A phenylalanine in a loop near the end of the chain, flanked by two prolines, marks this site on a hydrolase from Betaproteobacteria. The binder is a helical minibinder of 90 residues.

Target sequence, possibly a single domain of the enzyme: MSTALPPLPAADETARPAASSFYRAPLWLPTSHAQTIVPALFARRPDVAYRRERWDTPDGDFIDVDWLAPPAGAAPGPLAPLAVLFHGLEGSSDSHYARVLMAAARARGWHGVVPHFRSCGGEMNRMPRFYHLADSAEVDWILRRLAKSHRGPLVVVGVSLGGNVLLRWLGERRGDTSIVATAAAVSTPIDVHAGGRALSQGFSMVYTRSFLKTLKWKALVKLEQYPGLFDKQALLAARTMHDFDDIVTAPLHGFADANDYWTQATTRPLLAAIDVPTLILNARNDPFLPASALPGPREVSRAVVLDQPEHGGHAGFMTGPFPGRIDWLPARVFEFCSRFTDHG

Starting binder: DDDEEELKELRDFLRQLAKGFAEFRKRYKDEIKDDDLFDEIDEFFKRHGIGTDYDDVLDDDDGDDSDDEVEDDLKRLRKGFKKLRDILTP

The predicted pose of the binder on its target:
Amino acid sequence: MSTALPPLPAADETARPAASSFYRAPLWLPTSHAQTIVPALFARRPDVAYRRERWDTPDGDFIDVDWLAPPAGAAPGPLAPLAVLFHGLEGSSDSHYARVLMAAARARGWHGVVPHFRSCGGEMNRMPRFYHLADSAEVDWILRRLAKSHRGPLVVVGVSLGGNVLLRWLGERRGDTSIVATAAAVSTPIDVHAGGRALSQGFSMVYTRSFLKTLKWKALVKLEQYPGLFDKQALLAARTMHDFDDIVTAPLHGFADANDYWTQATTRPLLAAIDVPTLILNARNDPFLPASALPGPREVSRAVVLDQPEHGGHAGFMTGPFPGRIDWLPARVFEFCSRFTDHG
Amino acid sequence: DDDEEELKELRDFLRQLAKGFAEFRKRYKDEIKDDDLFDEIDEFFKRHGIGTDYDDVLDDDDGDDSDDEVEDDLKRLRKGFKKLRDILTP
Repeated sequence: MSTALPPLPAADETARPAASSFYRAPLWLPTSHAQTIVPALFARRPDVAYRRERWDTPDGDFIDVDWLAPPAGAAPGPLAPLAVLFHGLEGSSDSHYARVLMAAARARGWHGVVPHFRSCGGEMNRMPRFYHLADSAEVDWILRRLAKSHRGPLVVVGVSLGGNVLLRWLGERRGDTSIVATAAAVSTPIDVHAGGRALSQGFSMVYTRSFLKTLKWKALVKLEQYPGLFDKQALLAARTMHDFDDIVTAPLHGFADANDYWTQATTRPLLAAIDVPTLILNARNDPFLPASALPGPREVSRAVVLDQPEHGGHAGFMTGPFPGRIDWLPARVFEFCSRFTDHG
Repeated sequence: DDDEEELKELRDFLRQLAKGFAEFRKRYKDEIKDDDLFDEIDEFFKRHGIGTDYDDVLDDDDGDDSDDEVEDDLKRLRKGFKKLRDILTP
């Protein structure tokens, strides 16, 4: 395979949006955990209305897709960008980052859509599966469907898990990604083994316990639908994401075990293959991933811009006095992406 | 010693959060009529050994928000505080 990308223009780093390329945490919020938890629980969220649509998947399942409702009397034109958001683990169109990104798309006169991964739209999915970090086939199917129905450029944003699946798609499908004009991956695991270890240690176990609460509930519902699908006693005893992935995620999705799943999900080796203008934004203090696991400039293609602020937490990037706002994140992401929406 | 470091991180997090709640309470003291929320918050921090009487709490962003915005914030704070307790309870 070619190691040199065609001459894609690098993002113009000299064009500065106001303060958006320099993230600074509020003075009262100095710790990585506070920068992660406070935005998720307390930050002000814009009011965003959605229209829900259900899509039947090729394997006989469904996903729910939330379309950003246009402002009254001001629908975007048919050629305006479509902002597509892939949410994180146990996220949805209601997640704090989703609402601020969709509100920012609306303010720009763009269309917006949040496709939900299986089981994340509020209703349990039909098939004996869930969703996972390596499912670029799901992303491919969703993006190609959107590209058939929307004539303007696709601006694709993924957060956390959603960013990881997006990066996998971009890297694996090099040369066949032209349906996406530009992309951003925010707080993406990159190295899934390092992230999994980080989430199984110390105070970070609060995040794991929070994820497992809903994941175990969903797994129990799925077990009622398909008795014997996995070991109920092992599921109830699971304490880490590795346990859950070993018992549920890996067997349901055709991986040998959790370690195989995490290896196949890791995106770091794919970043040099990306040929779509892509922002990869990770705070170096993100408790979900150590800074040593973040890629350096020689590990990414010319199409990729790395932005690694010292602070920001996991998908936080909060500003302002308590309870805070999430203004910086959508400004940074869409200022980058808007440079590539001109069809020129 | 890993347990001691985890407890230090928890206390640091709770101390900073308590400071944020105190700042909000001071900034909007005339708009806040539901002391039950802040009584619950104060009691929670007290149970974790965190003082809630901060002399150095800043009051430099007062009064710009409407009463409706403060009420929306209070609803979010109540919901978020319930989730925080759930997250921190083993």

All structures and binding effects here are computed, and only experiments could confirm them.

That phenylalanine is target F322. Binder helix 1 runs from target F203 past A34 and F42 to this loop, while helix 3 meets target V206, L41, F42 and R44. Each round edits the reference, meaning the best design so far.

In round 1, L84N with L88Y is worth a look, because the pair greatly impairs predicted binding. These helix 3 leucines rest on target L41 and F203, respectively. The edited binder cannot be placed reliably, so its contacts are unknown. A polar amide and a bulky ring may both suit this greasy surface poorly, but their effects cannot be separated.

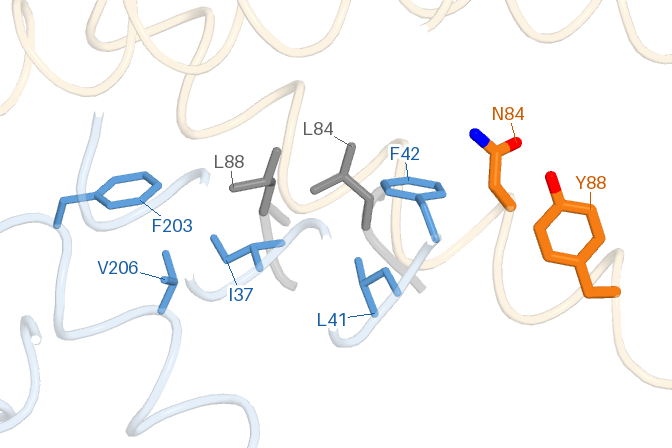
L84N and L88Y laid onto the earlier pose near target L41, F42 and F203, with old side chains gray, new ones orange and target residues blue. In every panel, a dashed line is a polar contact in that particular model; the text goes by what most predictions agree on, which may be fewer bonds.

Round 2 tries E9Q with R27S, a form predicted to perform worse against the target than the reference. In helix 1, E9 lies against target F203, and R27 hydrogen-bonds to the backbone of target F322. Serine is probably too short for that bond, though without a dependable pose neither edit can be singled out.

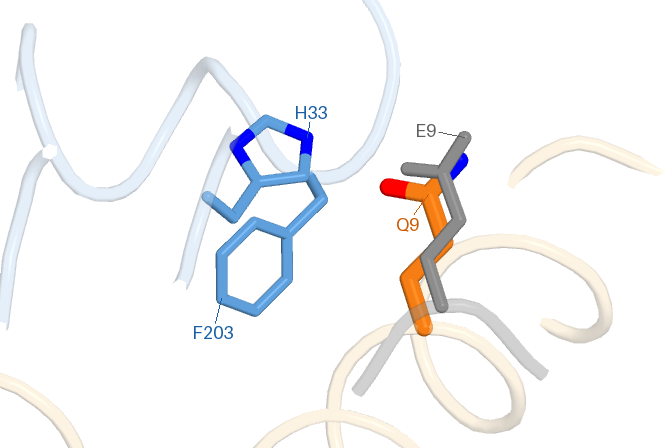
E9Q beside target H33 and F203.

According to the prediction, L17I with D73G in round 3 makes the binder worse at holding the target. L17 in helix 1 contacts target F42 and F322, whereas isoleucine only grazes target V38. Glycine gives up the salt bridge from D73 to target R44 and may also loosen helix 3. Gains elsewhere, including a salt bridge from binder E6 to target R209, do not compensate.

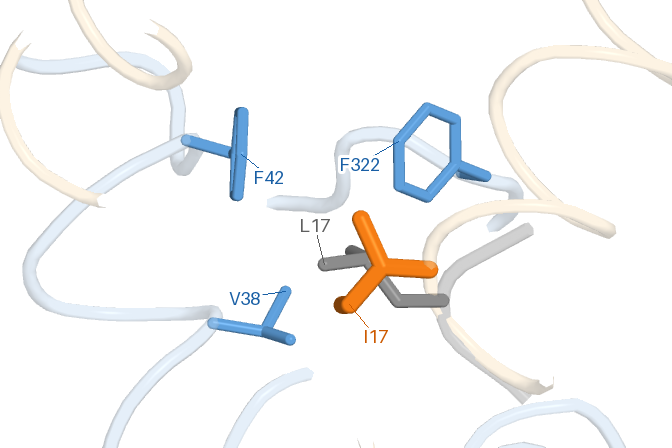
L17I among target V38, F42 and F322.

In round 4, E69V with I87A merits a look, as it weakens modelled binding. Both sit in helix 3. Position 69 goes from no lasting contact to brushing target R44, while alanine loses the contact I87 makes with target V206. The shorter side chain is a plausible cause, though it is not tested alone.

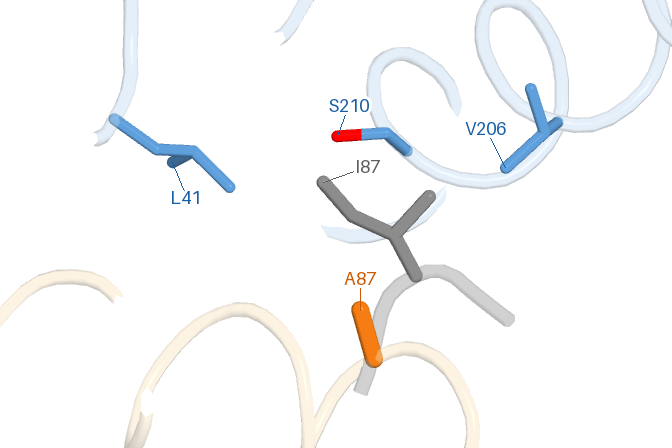
I87A near target L41, V206 and S210.

Round 5 brings Q16T with I87L, and this form is predicted to perform better than the reference. In helix 1, Q16 meets only target P30, while threonine also reaches L29 and A34. Leucine at 87 keeps target V206 and adds I37. Binder E9 also gains target H33, and binder L17 gains V38. A closer nonpolar fit may explain the result, and both edits are carried forward.

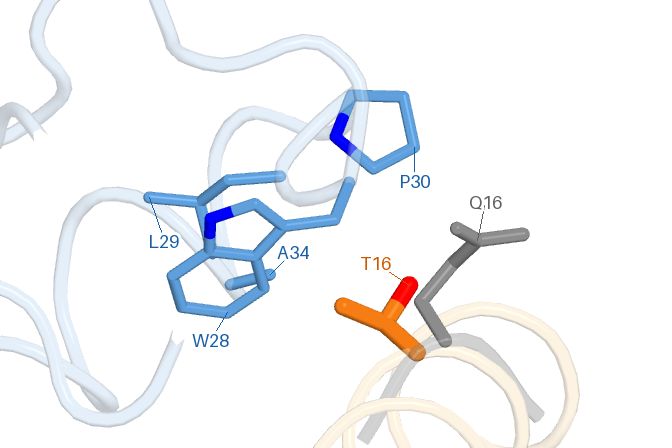
Q16T beside target W28, L29, P30 and A34.

The prediction for round 6 is that F21Y with F81Y makes the binder far worse at holding the target. F21 in helix 1 nestles against target F42 and F322, but tyrosine only skims F322. Position 81 in helix 3 grazes target F42 either way. Binder L17 also loses target F42, and binder F24 loses P323, suggesting that one or both added hydroxyls disturb a hydrophobic cluster.

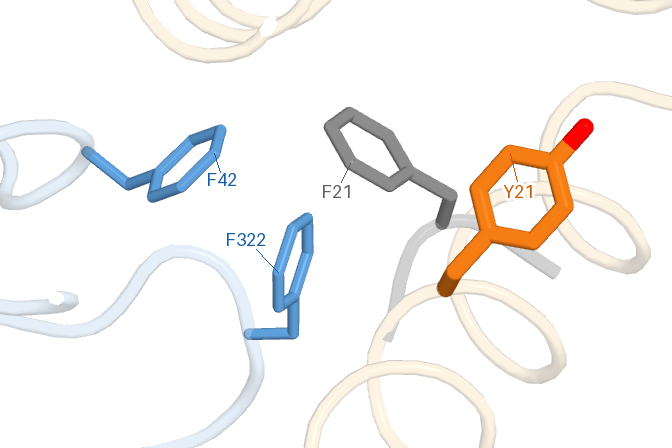
F21Y with target F42 and F322.

F24M, in round 7, deserves attention because it sharply reduces predicted binding. Methionine at this helix 1 position still touches target F322 and P323, although binder L17 loses target V38. The contacts hardly explain so large a drop. A flat, rigid ring may fit against phenylalanine and proline in a way a flexible chain cannot.

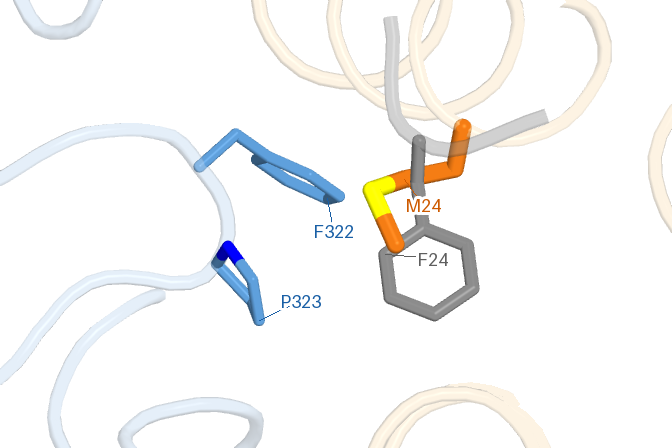
F24M against target F322 and P323.

Against the target, the L77N form of round 8 is computed to perform far worse than the reference. This helix 3 leucine leans on target F322, whereas asparagine merely brushes F42. Binder E9, L17 and F24 lose contacts too. A polar amide is probably costly among these aromatic rings, which offer it no good hydrogen-bond partner.

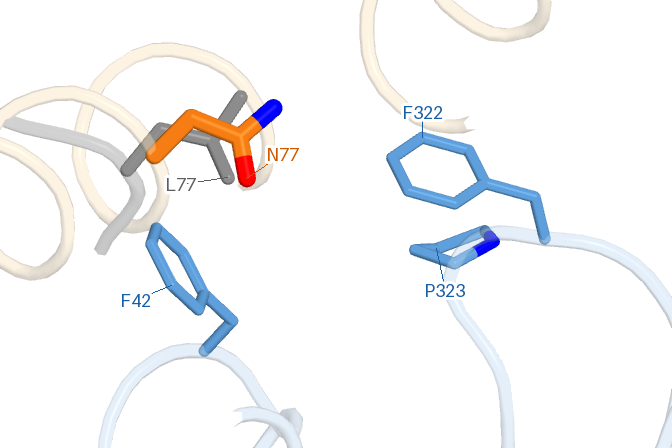
L77N near target F42, F322 and P323.

According to the prediction, D12Q in round 9 leaves the binder no better or worse at holding the target. Glutamine in helix 1 settles onto target T31, which the aspartate scarcely reaches. Other binder residues lose contact with target H33, A34 and V38, perhaps cancelling the gain. The edit is not kept.

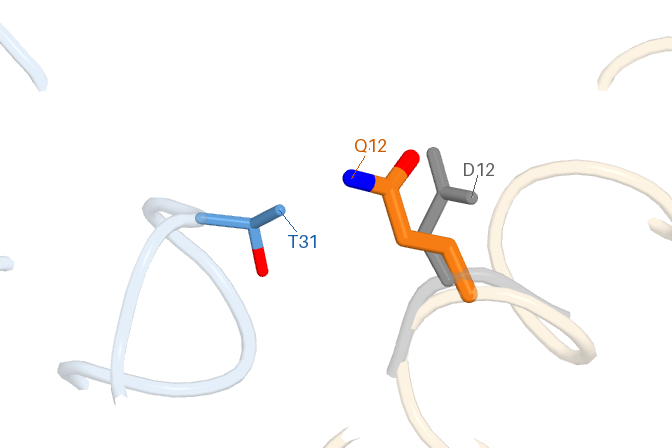
D12Q next to target T31.

In round 10, D65L is worth a look, because it improves predicted binding. This loop aspartate forms a salt bridge with target R44, which leucine only just touches. Binder D73 now lies against R44, while binder R27 loses its hydrogen bond to target F322. The contacts do not clearly explain the gain, though the arginine may be served well enough by D73. D65L joins the reference.

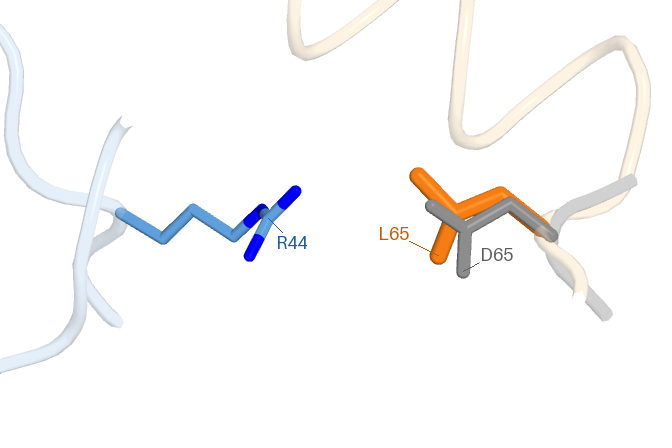
D65L beside target R44.

Round 11 tests L77W, a form expected to perform far worse than the reference. Leucine here contacts target F42, F322 and P323, and tryptophan keeps F42 and F322. Around it, binder L17 loses target F42 and binder F21 loses target F322, despite new contacts elsewhere. The large ring seems to crowd its neighbours. Taken with L77N, this suggests that both size and nonpolar character matter.

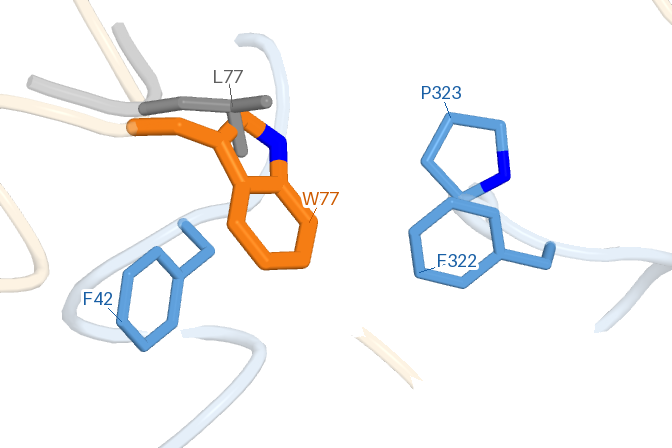
L77W among target F42, F322 and P323.

By the prediction, T89Y in round 12 makes the binder neither better nor worse at holding the target. Neither side chain at this loop position near the chain's end has a lasting target contact. Binder L58 gains target L27 and binder D60 gains target P321, without evident benefit. T89 stays.

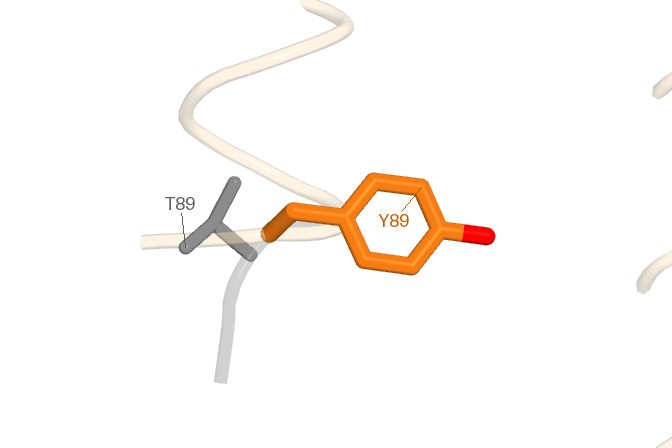
T89Y, with no target residue close enough to draw.

Round 13 pairs D62K with L87I, notable for leaving predicted binding about where it is. Lysine in the binder loop gives up the contact of D62 with target P321 and its salt bridge to target R325. Isoleucine at 87 keeps target V206 and trades I37 for L41. Unless the edits offset each other, the bridge appears dispensable and either branched side chain serves at 87. Neither edit is kept.

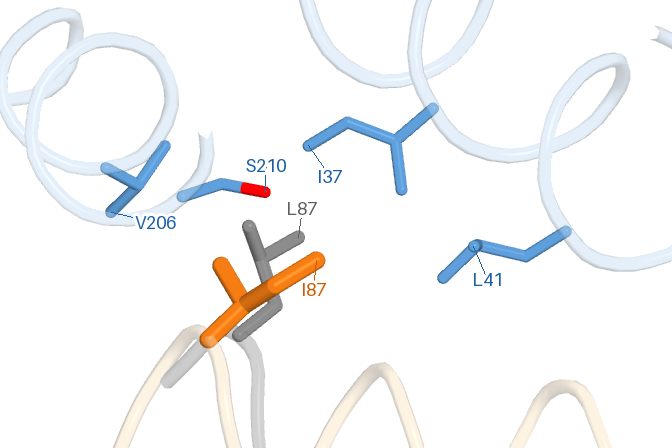
L87I near target I37, L41, V206 and S210.

In round 14, the form with F13L and D61E is modelled to perform better against the target than the reference. F13 in helix 1 touches target A34 and I37, while leucine keeps only A34. In the loop, D61 grazes target P321 and glutamate has no lasting contact. These losses do not explain the improvement, although a smaller residue at 13 might sit more comfortably against the target helix. Both edits are carried forward.

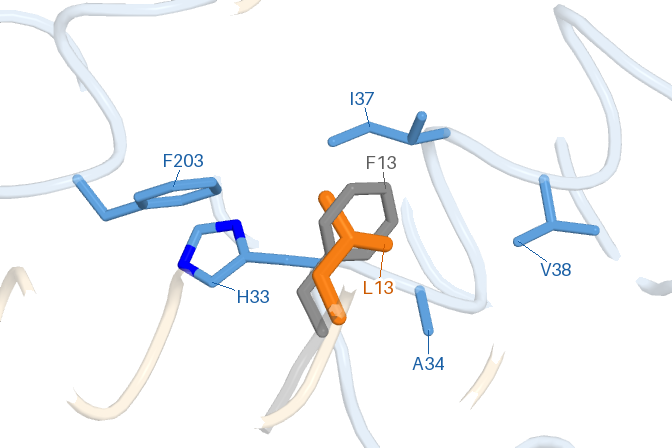
F13L beside target H33, A34, I37, V38 and F203.

According to the prediction, E6M in round 15 makes the binder worse at holding the target. Both side chains lie on target G202 and F203, and the contact lost is a distant one, between binder L84 and target F42. The cause is unclear, but glutamate may better suit the start of helix 1 and the nearby positive charge of target R209.

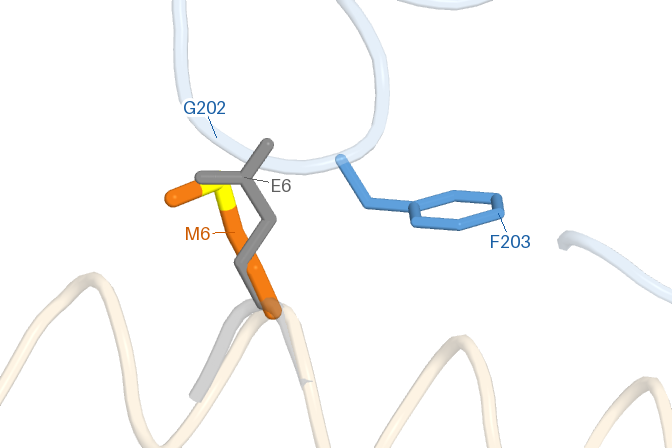
E6M against target G202 and F203.

In round 16, L87N merits a look, as it impairs predicted binding. Leucine spans target I37 and V206, while asparagine hardly reaches V206. Binder L17 also loses target V38, and binder L84 loses target F42. As with the earlier variants here, the result fits a preference for a sizeable nonpolar side chain.

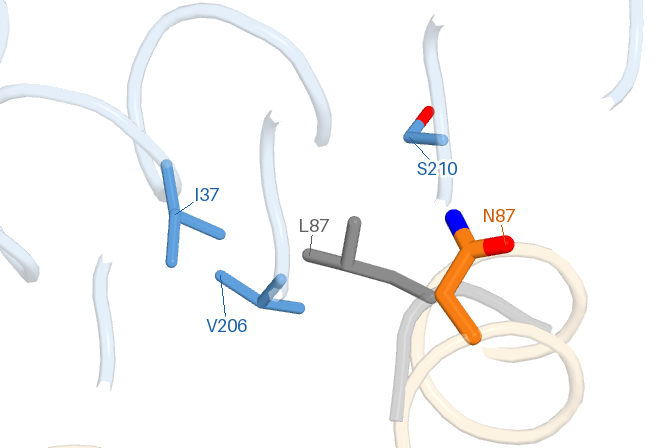
L87N near target I37, V206 and S210.

The best design overall comes from round 14. It carries F13L, Q16T, D61E, D65L and I87L, has a confidently modelled interface, and is predicted to bind far better than the start.

Final binder: DDDEEELKELRDLLRTLAKGFAEFRKRYKDEIKDDDLFDEIDEFFKRHGIGTDYDDVLDDEDGDLSDDEVEDDLKRLRKGFKKLRDLLTP

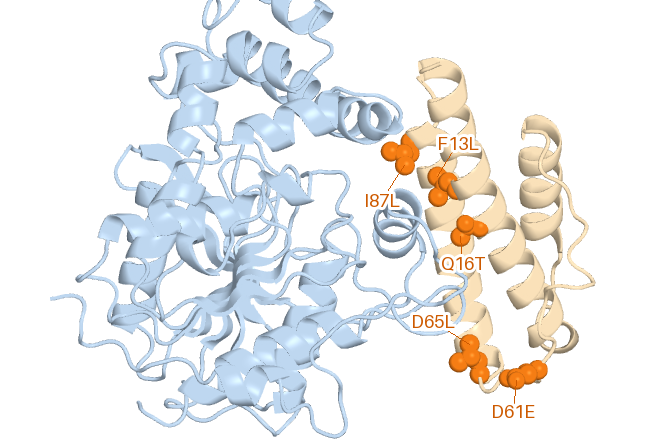
The final complex, with the target pale blue, the binder pale orange and side chains that differ from the start as orange spheres.

The predictions favor a closely fitted hydrophobic cluster over target F42, F322 and P323, supplied by binder L17, F21, F24 and L77. Single edits support an aromatic ring at 24 and a medium-sized nonpolar residue at 77. The case for leucine at 17 and phenylalanine at 21 rests on paired edits. Along target I37, L41 and V206, the favored binder has L84 and a leucine or isoleucine at 87. Binder L13 on target A34 and binder T16 by target W28 also belong to the best design, though each arrives with another edit.

Toward the edges, the predictions favor keeping binder E6 by target G202 and F203 and, less certainly, binder D73 paired with target R44, while leucine does better than aspartate at binder position 65. They argue against asparagine at 77 or 87, tryptophan at 77, methionine at 6 or 24, and tyrosines at 21 and 81 together. Extra peripheral contacts do not by themselves promise stronger predicted binding, so the fit of the hydrophobic cluster comes first.